Designing a nanobody against Bacillus cereus RecU

The target was RecU from Bacillus cereus, a resolvase that cuts the four-way DNA structures known as Holliday junctions. The site was a mostly helical surface with a short adjoining loop, where charged and polar side chains lay among hydrophobic ones.

Target sequence: MTIRYPNGKRYNQASQPHKTPIKKHTYSNRGMSLEEELNETNEYYLTHNIACVHKKPTPLQIVKVDYPARSAAVVKEAYFKQPSTTDYNGVYKGKYIDFEAKETKNKTSFPLQNFHLHQIEHMKQVIAHNGIAFVIIKFTLFDELYLLDAKHIIAFWNRQNTGGRKSITKEEIVEHGSLLSCGYHPRIDYIRVLDTVYFS

Starting nanobody (VHH) sequence: QVQLVESGGGMVQPGGSLRLSCAASGFTFGDYDMSWVRRAPGKGPEWVSYIDSSSDVKLYADSVKGRFTISRDNAKNTLYLQMNSLKPEDTALYYCARLDPITGAPAYWGQGTQVTVSS

Folding the sequences together gives this model.
Amino acid sequence: MTIRYPNGKRYNQASQPHKTPIKKHTYSNRGMSLEEELNETNEYYLTHNIACVHKKPTPLQIVKVDYPARSAAVVKEAYFKQPSTTDYNGVYKGKYIDFEAKETKNKTSFPLQNFHLHQIEHMKQVIAHNGIAFVIIKFTLFDELYLLDAKHIIAFWNRQNTGGRKSITKEEIVEHGSLLSCGYHPRIDYIRVLDTVYFS
Amino acid sequence: QVQLVESGGGMVQPGGSLRLSCAASGFTFGDYDMSWVRRAPGKGPEWVSYIDSSSDVKLYADSVKGRFTISRDNAKNTLYLQMNSLKPEDTALYYCARLDPITGAPAYWGQGTQVTVSS
């Protein structure tokens, strides 16, 4: 069994006029949220037999259901629930992977208040069972995405709780994380970074 | 019972070096993330450095980055802080802390070791 990437040669910048990538703010933000970009990315990975990763269902507390037909139920009222785990999970190269995707409009830092304790606890459990846990952080004003291993998130969380900063600086994210390439197929190439960080 | 015993403090001139040790007993040391925290006279606690259980991640406060190095020897159940290029503002009582594995907050502390940097 051989894992194939559709176009591994695209990363040779010397042979491709990649130039100031076509930076169309409206193009990359044409109504697509980070979630939508990741869902398209994960669909690309699935259909090309690269990885099986999905967004977990949105947790709802259903309050009212109507049955206008014998076999049809219509949810009329529900509340969003706080998720107790990360948003995305799946399998790549035989390893369980689990991650969050977060955004910030801050130019210089990412607030740790964007995490809940139960998310940190979940990341620790995934790592303890030899899974791969990470976070994708988007700085929306720069249109830059970074993958950061969950061990670093846990370390910054612990720093906050021992009297340190309540945020992760962008410099720290650049130092400890990996910049993600964005394009068409896939839109957000996080598997390339997984190969480098976890499988080399 | 969980015990953490700091040592290696003392008096040193500015620009000098000290190596602090923290001997741990009463628990499986290699399972826990650890931190150094300091308390200067008249001030509240200040976080200094963090190390995870496997030494994969090390963090430092901006005030000590580049001068201090945290390390651990899990076989000897000992946490270390190498302090170089010491300044008068590094004068403090230094504590090692075992972090709670769920919350990440300090759960156990030693009695501290005094570091005094003065000419």

Every structure and binding outcome here is a computational prediction, and none comes from an assay. Residues are numbered sequentially along each chain, without an antibody numbering scheme. Each variant made one substitution in the current lead, meaning the best design so far, and was compared with it.

D56Q, in the binder's CDR2, appeared to have little effect on predicted binding. The aspartate had formed a salt bridge with the target's K151, whereas the neutral glutamine lay against that lysine and hydrogen-bonded to it. Elsewhere, the binder's D62 gained a salt bridge with target R165. Either the charge at position 56 was dispensable or the new contacts made up for it. The starting design remained the current lead.

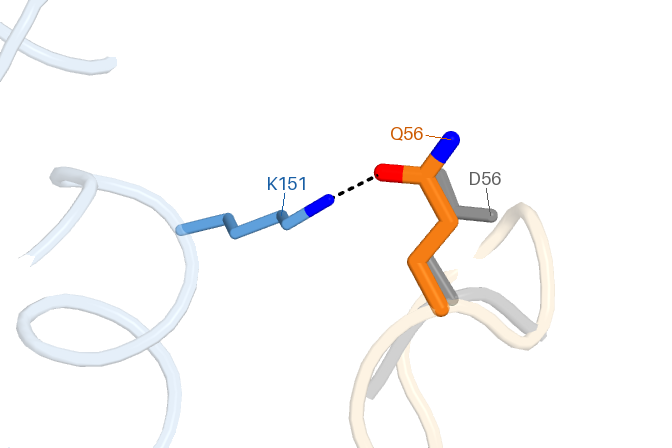
D56Q beside target K151, with the old side chain in gray, the new one in orange and the target in blue. These views use one predicted model apiece and draw its polar contacts as dashes; some don't hold up in repeat predictions, and the text doesn't count them.

S54Q, also in CDR2, was worth a look because it hardly moved predicted binding. The serine had only grazed target K151, and the longer glutamine found no lasting partner. The binder also lost the salt bridge from its D56 to target K151 and the contact from its V57 to target H152, which suggested that neither was essential.

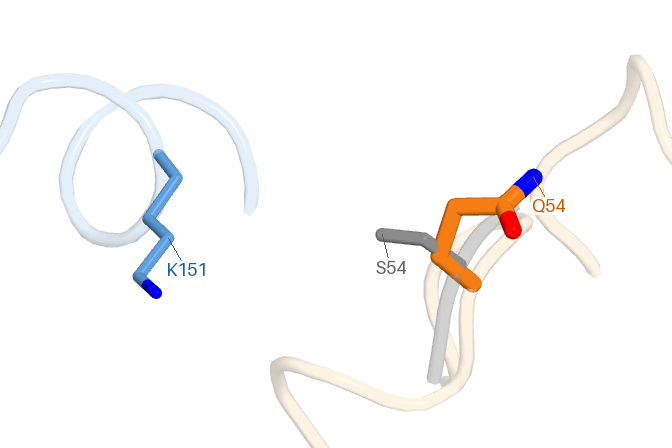
The binder's S54Q substitution, shown with target K151.

With I102V applied in CDR3, modelled binding was maintained. Valine is one carbon shorter than isoleucine, yet it rested against target E121 in the same way and kept the backbone hydrogen bond to target K124. The extra carbon seemed to contribute little, and the current lead was unchanged.

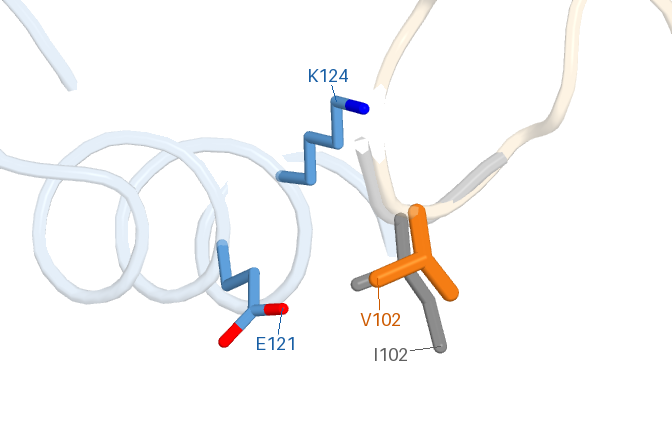
I102V in the binder, with target E121 and K124.

Per the model, A105S probably left recognition of the target intact. This CDR3 residue only brushed the target's N161, whether it was alanine or serine. An added hydroxyl generally needs a well-placed partner to be useful, and this one formed no hydrogen bond with the target.

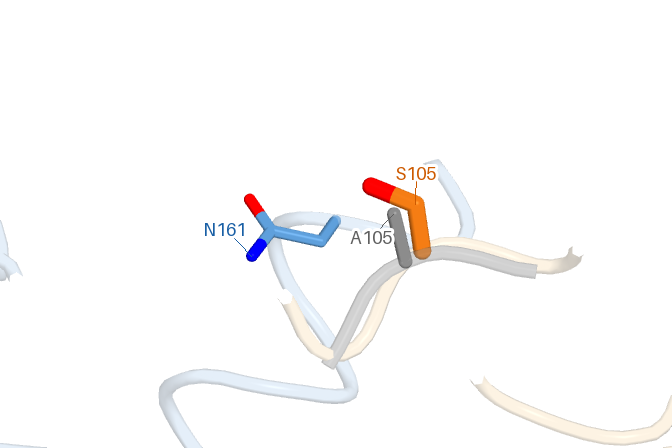
A105S in the binder, alongside target N161.

When the binder underwent G104S in CDR3, its complex was predicted to form about as readily. Glycine had made only glancing contact with target K124, N158, N161 and T162. Serine hydrogen-bonded to K124 and N158 and settled against N158 and N161, while the binder's L99 reached target T162. The richer contacts brought no clear gain, perhaps because polar groups must give up water to make them. The starting design stayed in place.

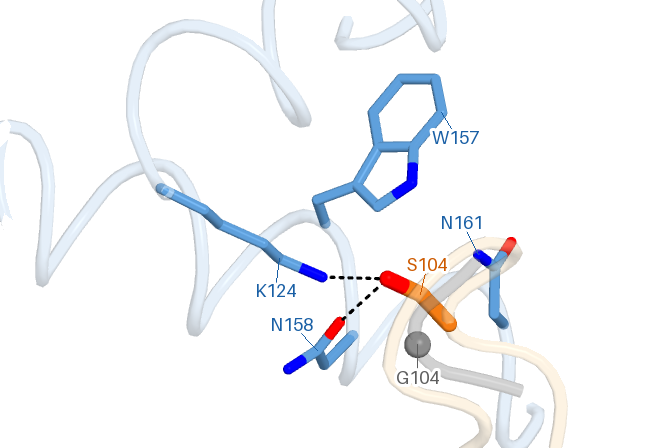
G104S among target K124, W157, N158 and N161.

For the L99N variant, the computed strength of binding persisted. The CDR3 leucine had leaned on target N158, while the polar asparagine merely skimmed N158 and T162. Meanwhile, the binder's S54 gained a hydrogen bond to target K151 and its D62 a salt bridge to target R165, which may have offset the looser packing.

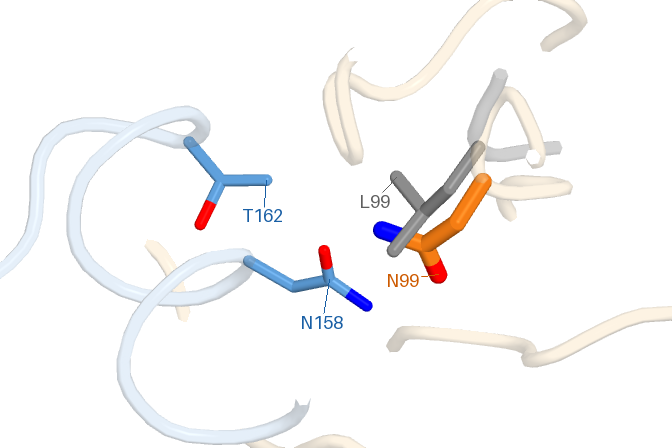
L99N in the binder, with target N158 and T162.

S54L appeared to make no real difference to predicted binding. Serine's faint contact with target K151 disappeared, and the hydrophobic leucine found nothing on the target to settle against. The binder's D56 lost its salt bridge to that lysine, while its D62 gained one to target R165. Like glutamine, leucine was tolerated here but was not carried forward.

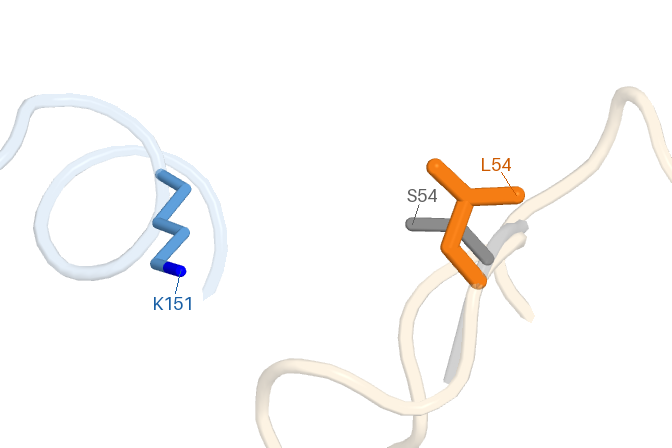
S54L in the binder, shown with target K151.

S54Y deserved a look because it impaired predicted binding. Where serine had grazed target K151, tyrosine made no consistent contact, although the binder's D62 paired with target R165 and its L99 met target T162. These contacts did not explain the decline. The aromatic ring may simply have been harder to accommodate in CDR2 than glutamine or leucine, and serine stayed.

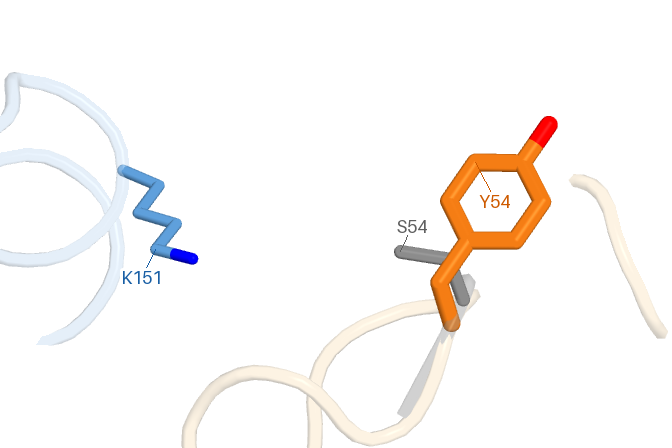
S54Y in the binder, shown with target K151.

With D33Y applied in CDR1, predicted binding was enhanced. The aspartate had hydrogen-bonded to target N158, whereas the tyrosine lay against target I154. Covering that hydrophobic side chain with a ring was plausibly worth more than the polar contact it replaced. The gain came even though the binder's D56 lost its salt bridge to target K151 and its V57 drew away from target H152. The D33Y variant became the current lead.

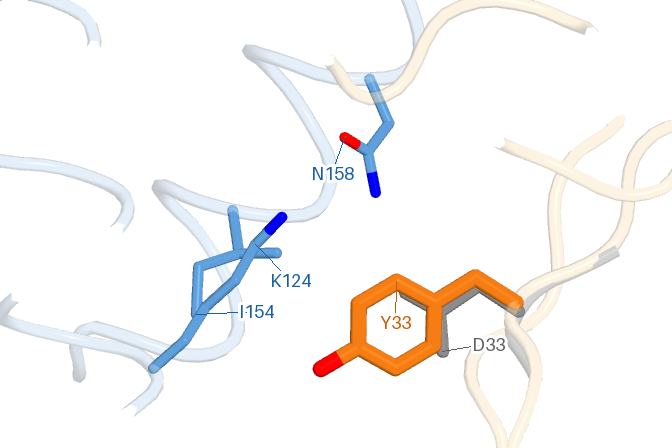
D33Y with target K124, I154 and N158.

Per the model, I102V, now made alongside Y33, probably left recognition unchanged. In this background the isoleucine was only lightly in touch with target L117, E121 and K124. Valine made a backbone hydrogen bond to K124, and the binder's D62 gained a salt bridge to target R165. Again there was little to choose between these similar side chains, and isoleucine stayed.

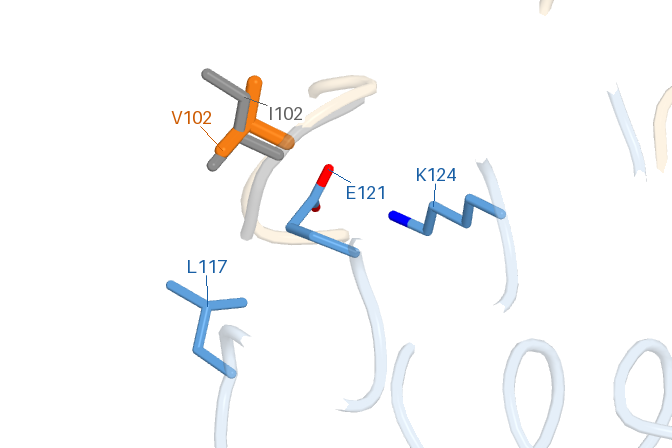
I102V with target L117, E121 and K124.

When the binder underwent Y33W, its complex was expected to form less readily. Tryptophan kept the tyrosine's contact with target I154 and also reached target P6, R10 and K124, but the binder shifted on the surface. Its D31 met target Y5, its Y32 met target R4 and Y5, and its Y50 lost a hydrogen bond to target N158. The larger ring may have drawn CDR1 toward the target's N-terminus at the expense of the fit on the helices. Tyrosine was kept.

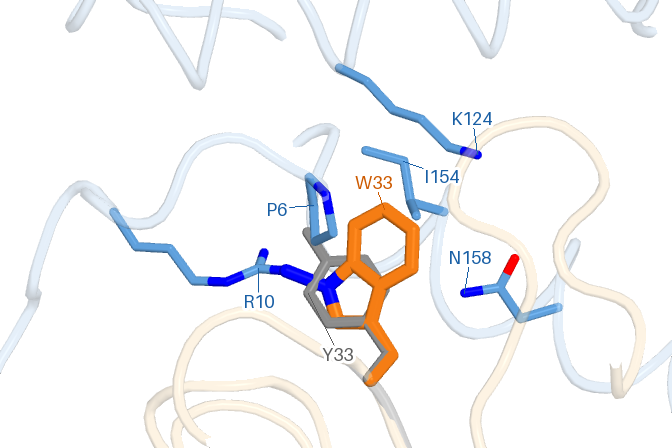
Y33W with target P6, R10, K124, I154 and N158, the old binder overlaid on the new pose.

For the Y50Q variant, the predicted strength of binding shrank sharply. This CDR2 tyrosine had lain across target A155 and N158 and hydrogen-bonded to the latter. With glutamine, the binder could not be placed reliably on the target, so there were no new contacts to compare. Glutamine can form hydrogen bonds but lacks a broad, flat ring, which suggested that the tyrosine's packing mattered. The substitution was dropped.

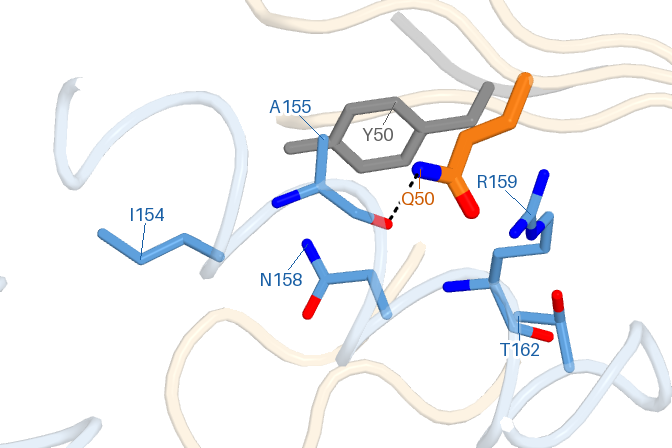
Y50Q with target I154, A155, N158, R159 and T162.

G104L appeared to leave predicted binding where it was. Glycine had skimmed target N158, N161 and T162, while leucine nestled against target K124, I154, W157 and N158 and made a backbone hydrogen bond to N158. The binder's S35 and W47 also gained hydrogen bonds to that asparagine, and its Y33 reached target K124. In exchange, binder Y50 lost its hydrogen bond to target N158, and binder V57 and L59 lost touch with target A155 and R159, respectively. Gains and losses seemed to cancel, and glycine stayed.

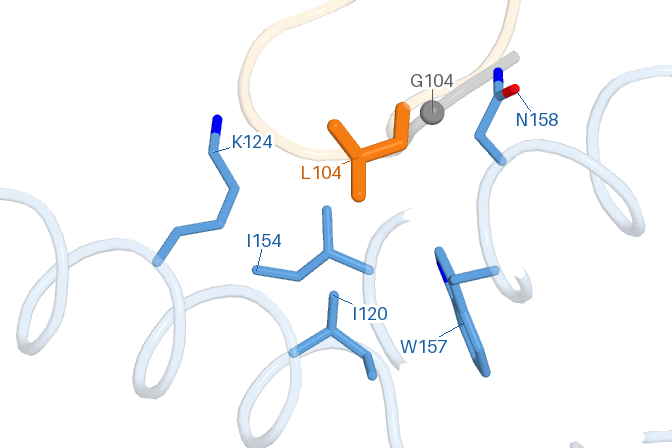
G104L among target I120, K124, I154, W157 and N158.

L99A merited a look because it scarcely moved computed binding. Trimming leucine to alanine left only a slight contact with target N158. That asparagine lost its hydrogen bond with the binder's Y50 but gained others with binder S35 and the backbone of G104, while binder V57 regained target H152. As with L99N, the leucine's bulk looked dispensable, though removing it offered no advantage and the current lead stood.

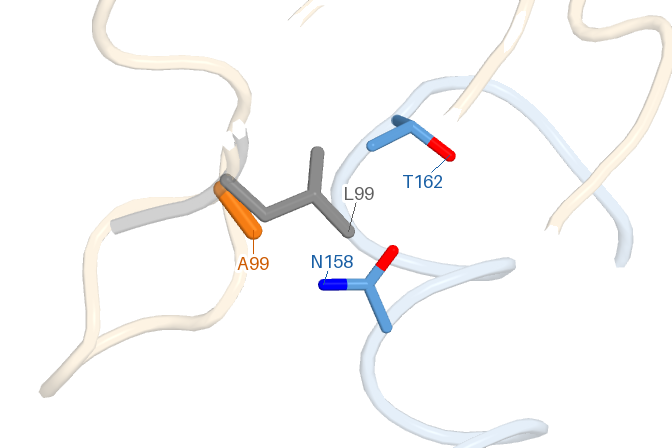
L99A in the binder, with target N158 and T162.

With P101K applied in CDR3, predicted binding was slightly enhanced. Proline and lysine both made a backbone hydrogen bond to target K124, so the contacts did not account for the difference. One possibility is that removing proline's rigid ring let the loop sit more comfortably. The current lead now carried D33Y and P101K.

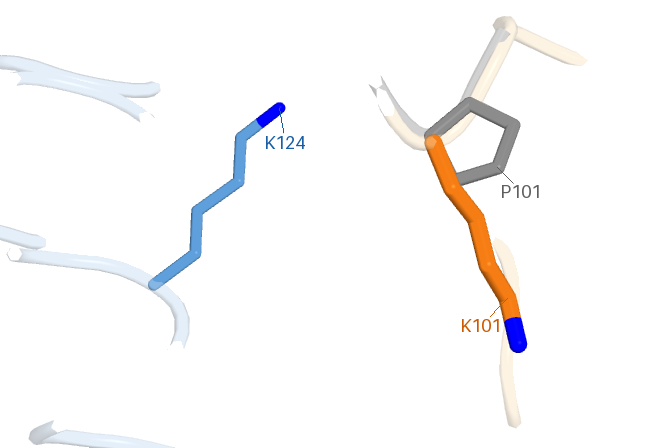
P101K in the binder, beside target K124.

Per the model, L59Y probably impaired recognition severely. The CDR2 leucine had fitted against target A155, F156 and R159, where a methyl group, a phenyl ring and the arginine's hydrocarbon stem could all suit an aliphatic partner. With tyrosine, no trustworthy arrangement of the complex emerged. A longer, stiffer side chain with a polar tip may not have fitted that space, and leucine was retained.

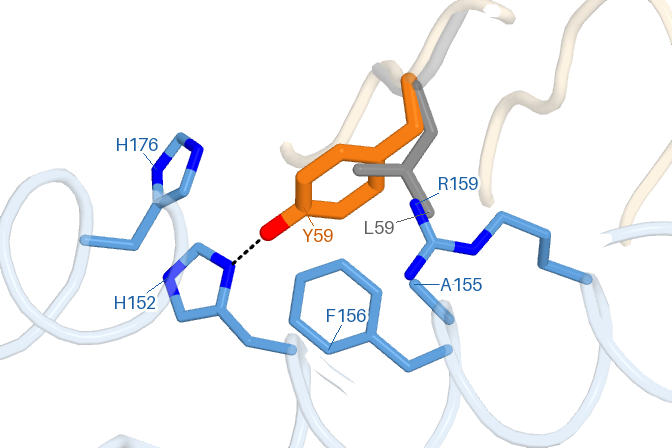
L59Y with target H152, A155, F156, R159 and H176.

When the binder underwent A105R, its complex was predicted to form less readily. Arginine made fuller contact with target N161 than alanine had, but the binder's L99 came away from target N158 and its T103 lost a backbone hydrogen bond to target W157. Since the small serine had been tolerated here, arginine's bulk or charge may have unsettled the rest of CDR3. Alanine stayed.

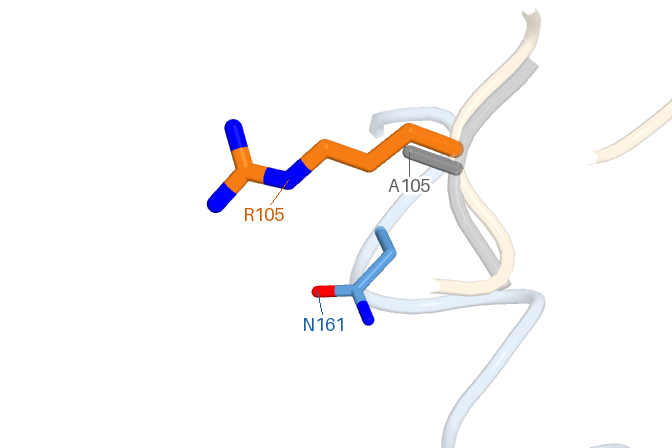
A105R in the binder, alongside target N161.

For the G104S variant, this time built on D33Y and P101K, the predicted strength of binding grew greatly. Glycine had hovered at the edge of target N158, N161 and T162, whereas serine sat on a different patch, against target L117 and E121, and hydrogen-bonded to E121. The binder's W47 gained a backbone-to-backbone hydrogen bond with target G163, its D56 recovered the salt bridge to target K151, and its D100 took over from K101 in making a backbone hydrogen bond to target K124. Binder V57 and L59 gave up their contacts with target A155 and R159, respectively.

The same substitution had made little difference in the starting design. The intervening changes presumably allowed CDR3 to adopt an arrangement in which the small hydroxyl could meet the glutamate, although no variant showed whether that needed Y33, K101 or both. This variant became the current lead.

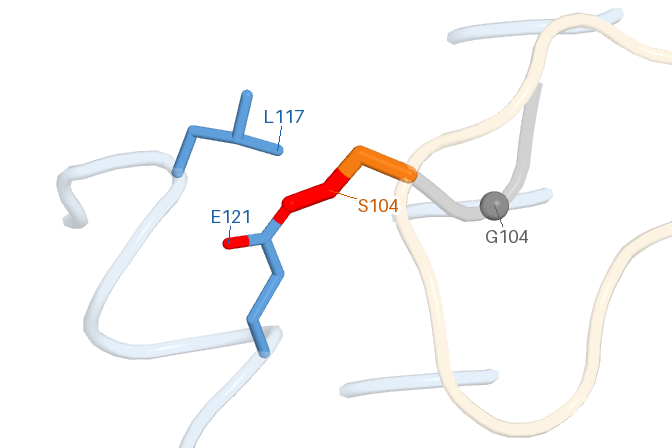
G104S with target L117 and E121, the old binder overlaid on the new pose.

The best design overall combined D33Y, P101K and G104S. It was predicted to bind far better than the starting nanobody, and its interface was modelled with confidence.

Final sequence: QVQLVESGGGMVQPGGSLRLSCAASGFTFGDYYMSWVRRAPGKGPEWVSYIDSSSDVKLYADSVKGRFTISRDNAKNTLYLQMNSLKPEDTALYYCARLDKITSAPAYWGQGTQVTVSS

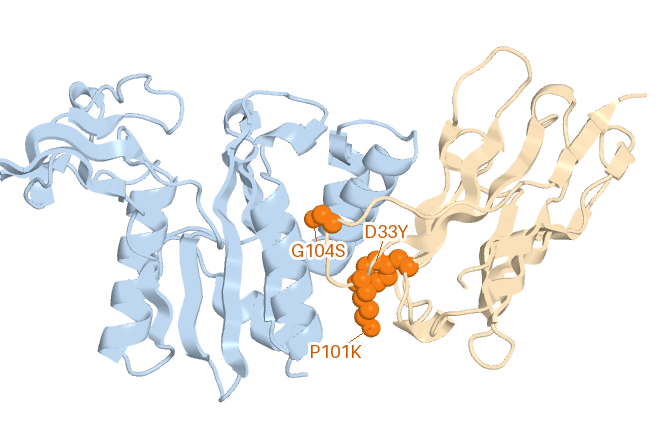
The whole final complex, with the target in pale blue, the binder in pale orange and the side chains that differ from the start as orange spheres.

Taken together, the predictions favored a binder that covered the target's helix around I154 to R159 with closely fitting aromatic and aliphatic side chains. On the binder, that meant tyrosine at 33 against target I154, tyrosine at 50 across target A155 and N158, and leucine at 59 against target A155 and F156. The binder's D56 and V57 met target K151, though the salt bridge there seemed optional. Its framework residues V37, W47 and W109 gathered around target T162, with W47 extending onto the adjoining loop, but these were never varied.

In CDR3, the predictions favored serine at 104 facing target L117 and E121, in the company of Y33 and K101, along with backbone hydrogen bonds to target K124. Lysine was slightly preferred to proline at binder position 101, while 99 and 102 tolerated the smaller or more polar replacements tried. The changes to avoid were glutamine at 50 and tyrosine at 59 above all, followed by tryptophan at 33, tyrosine at 54 and arginine at 105. Extra contacts alone were a poor guide on this surface, where the predicted value of a side chain seemed to depend on how the rest of the binder sat around it.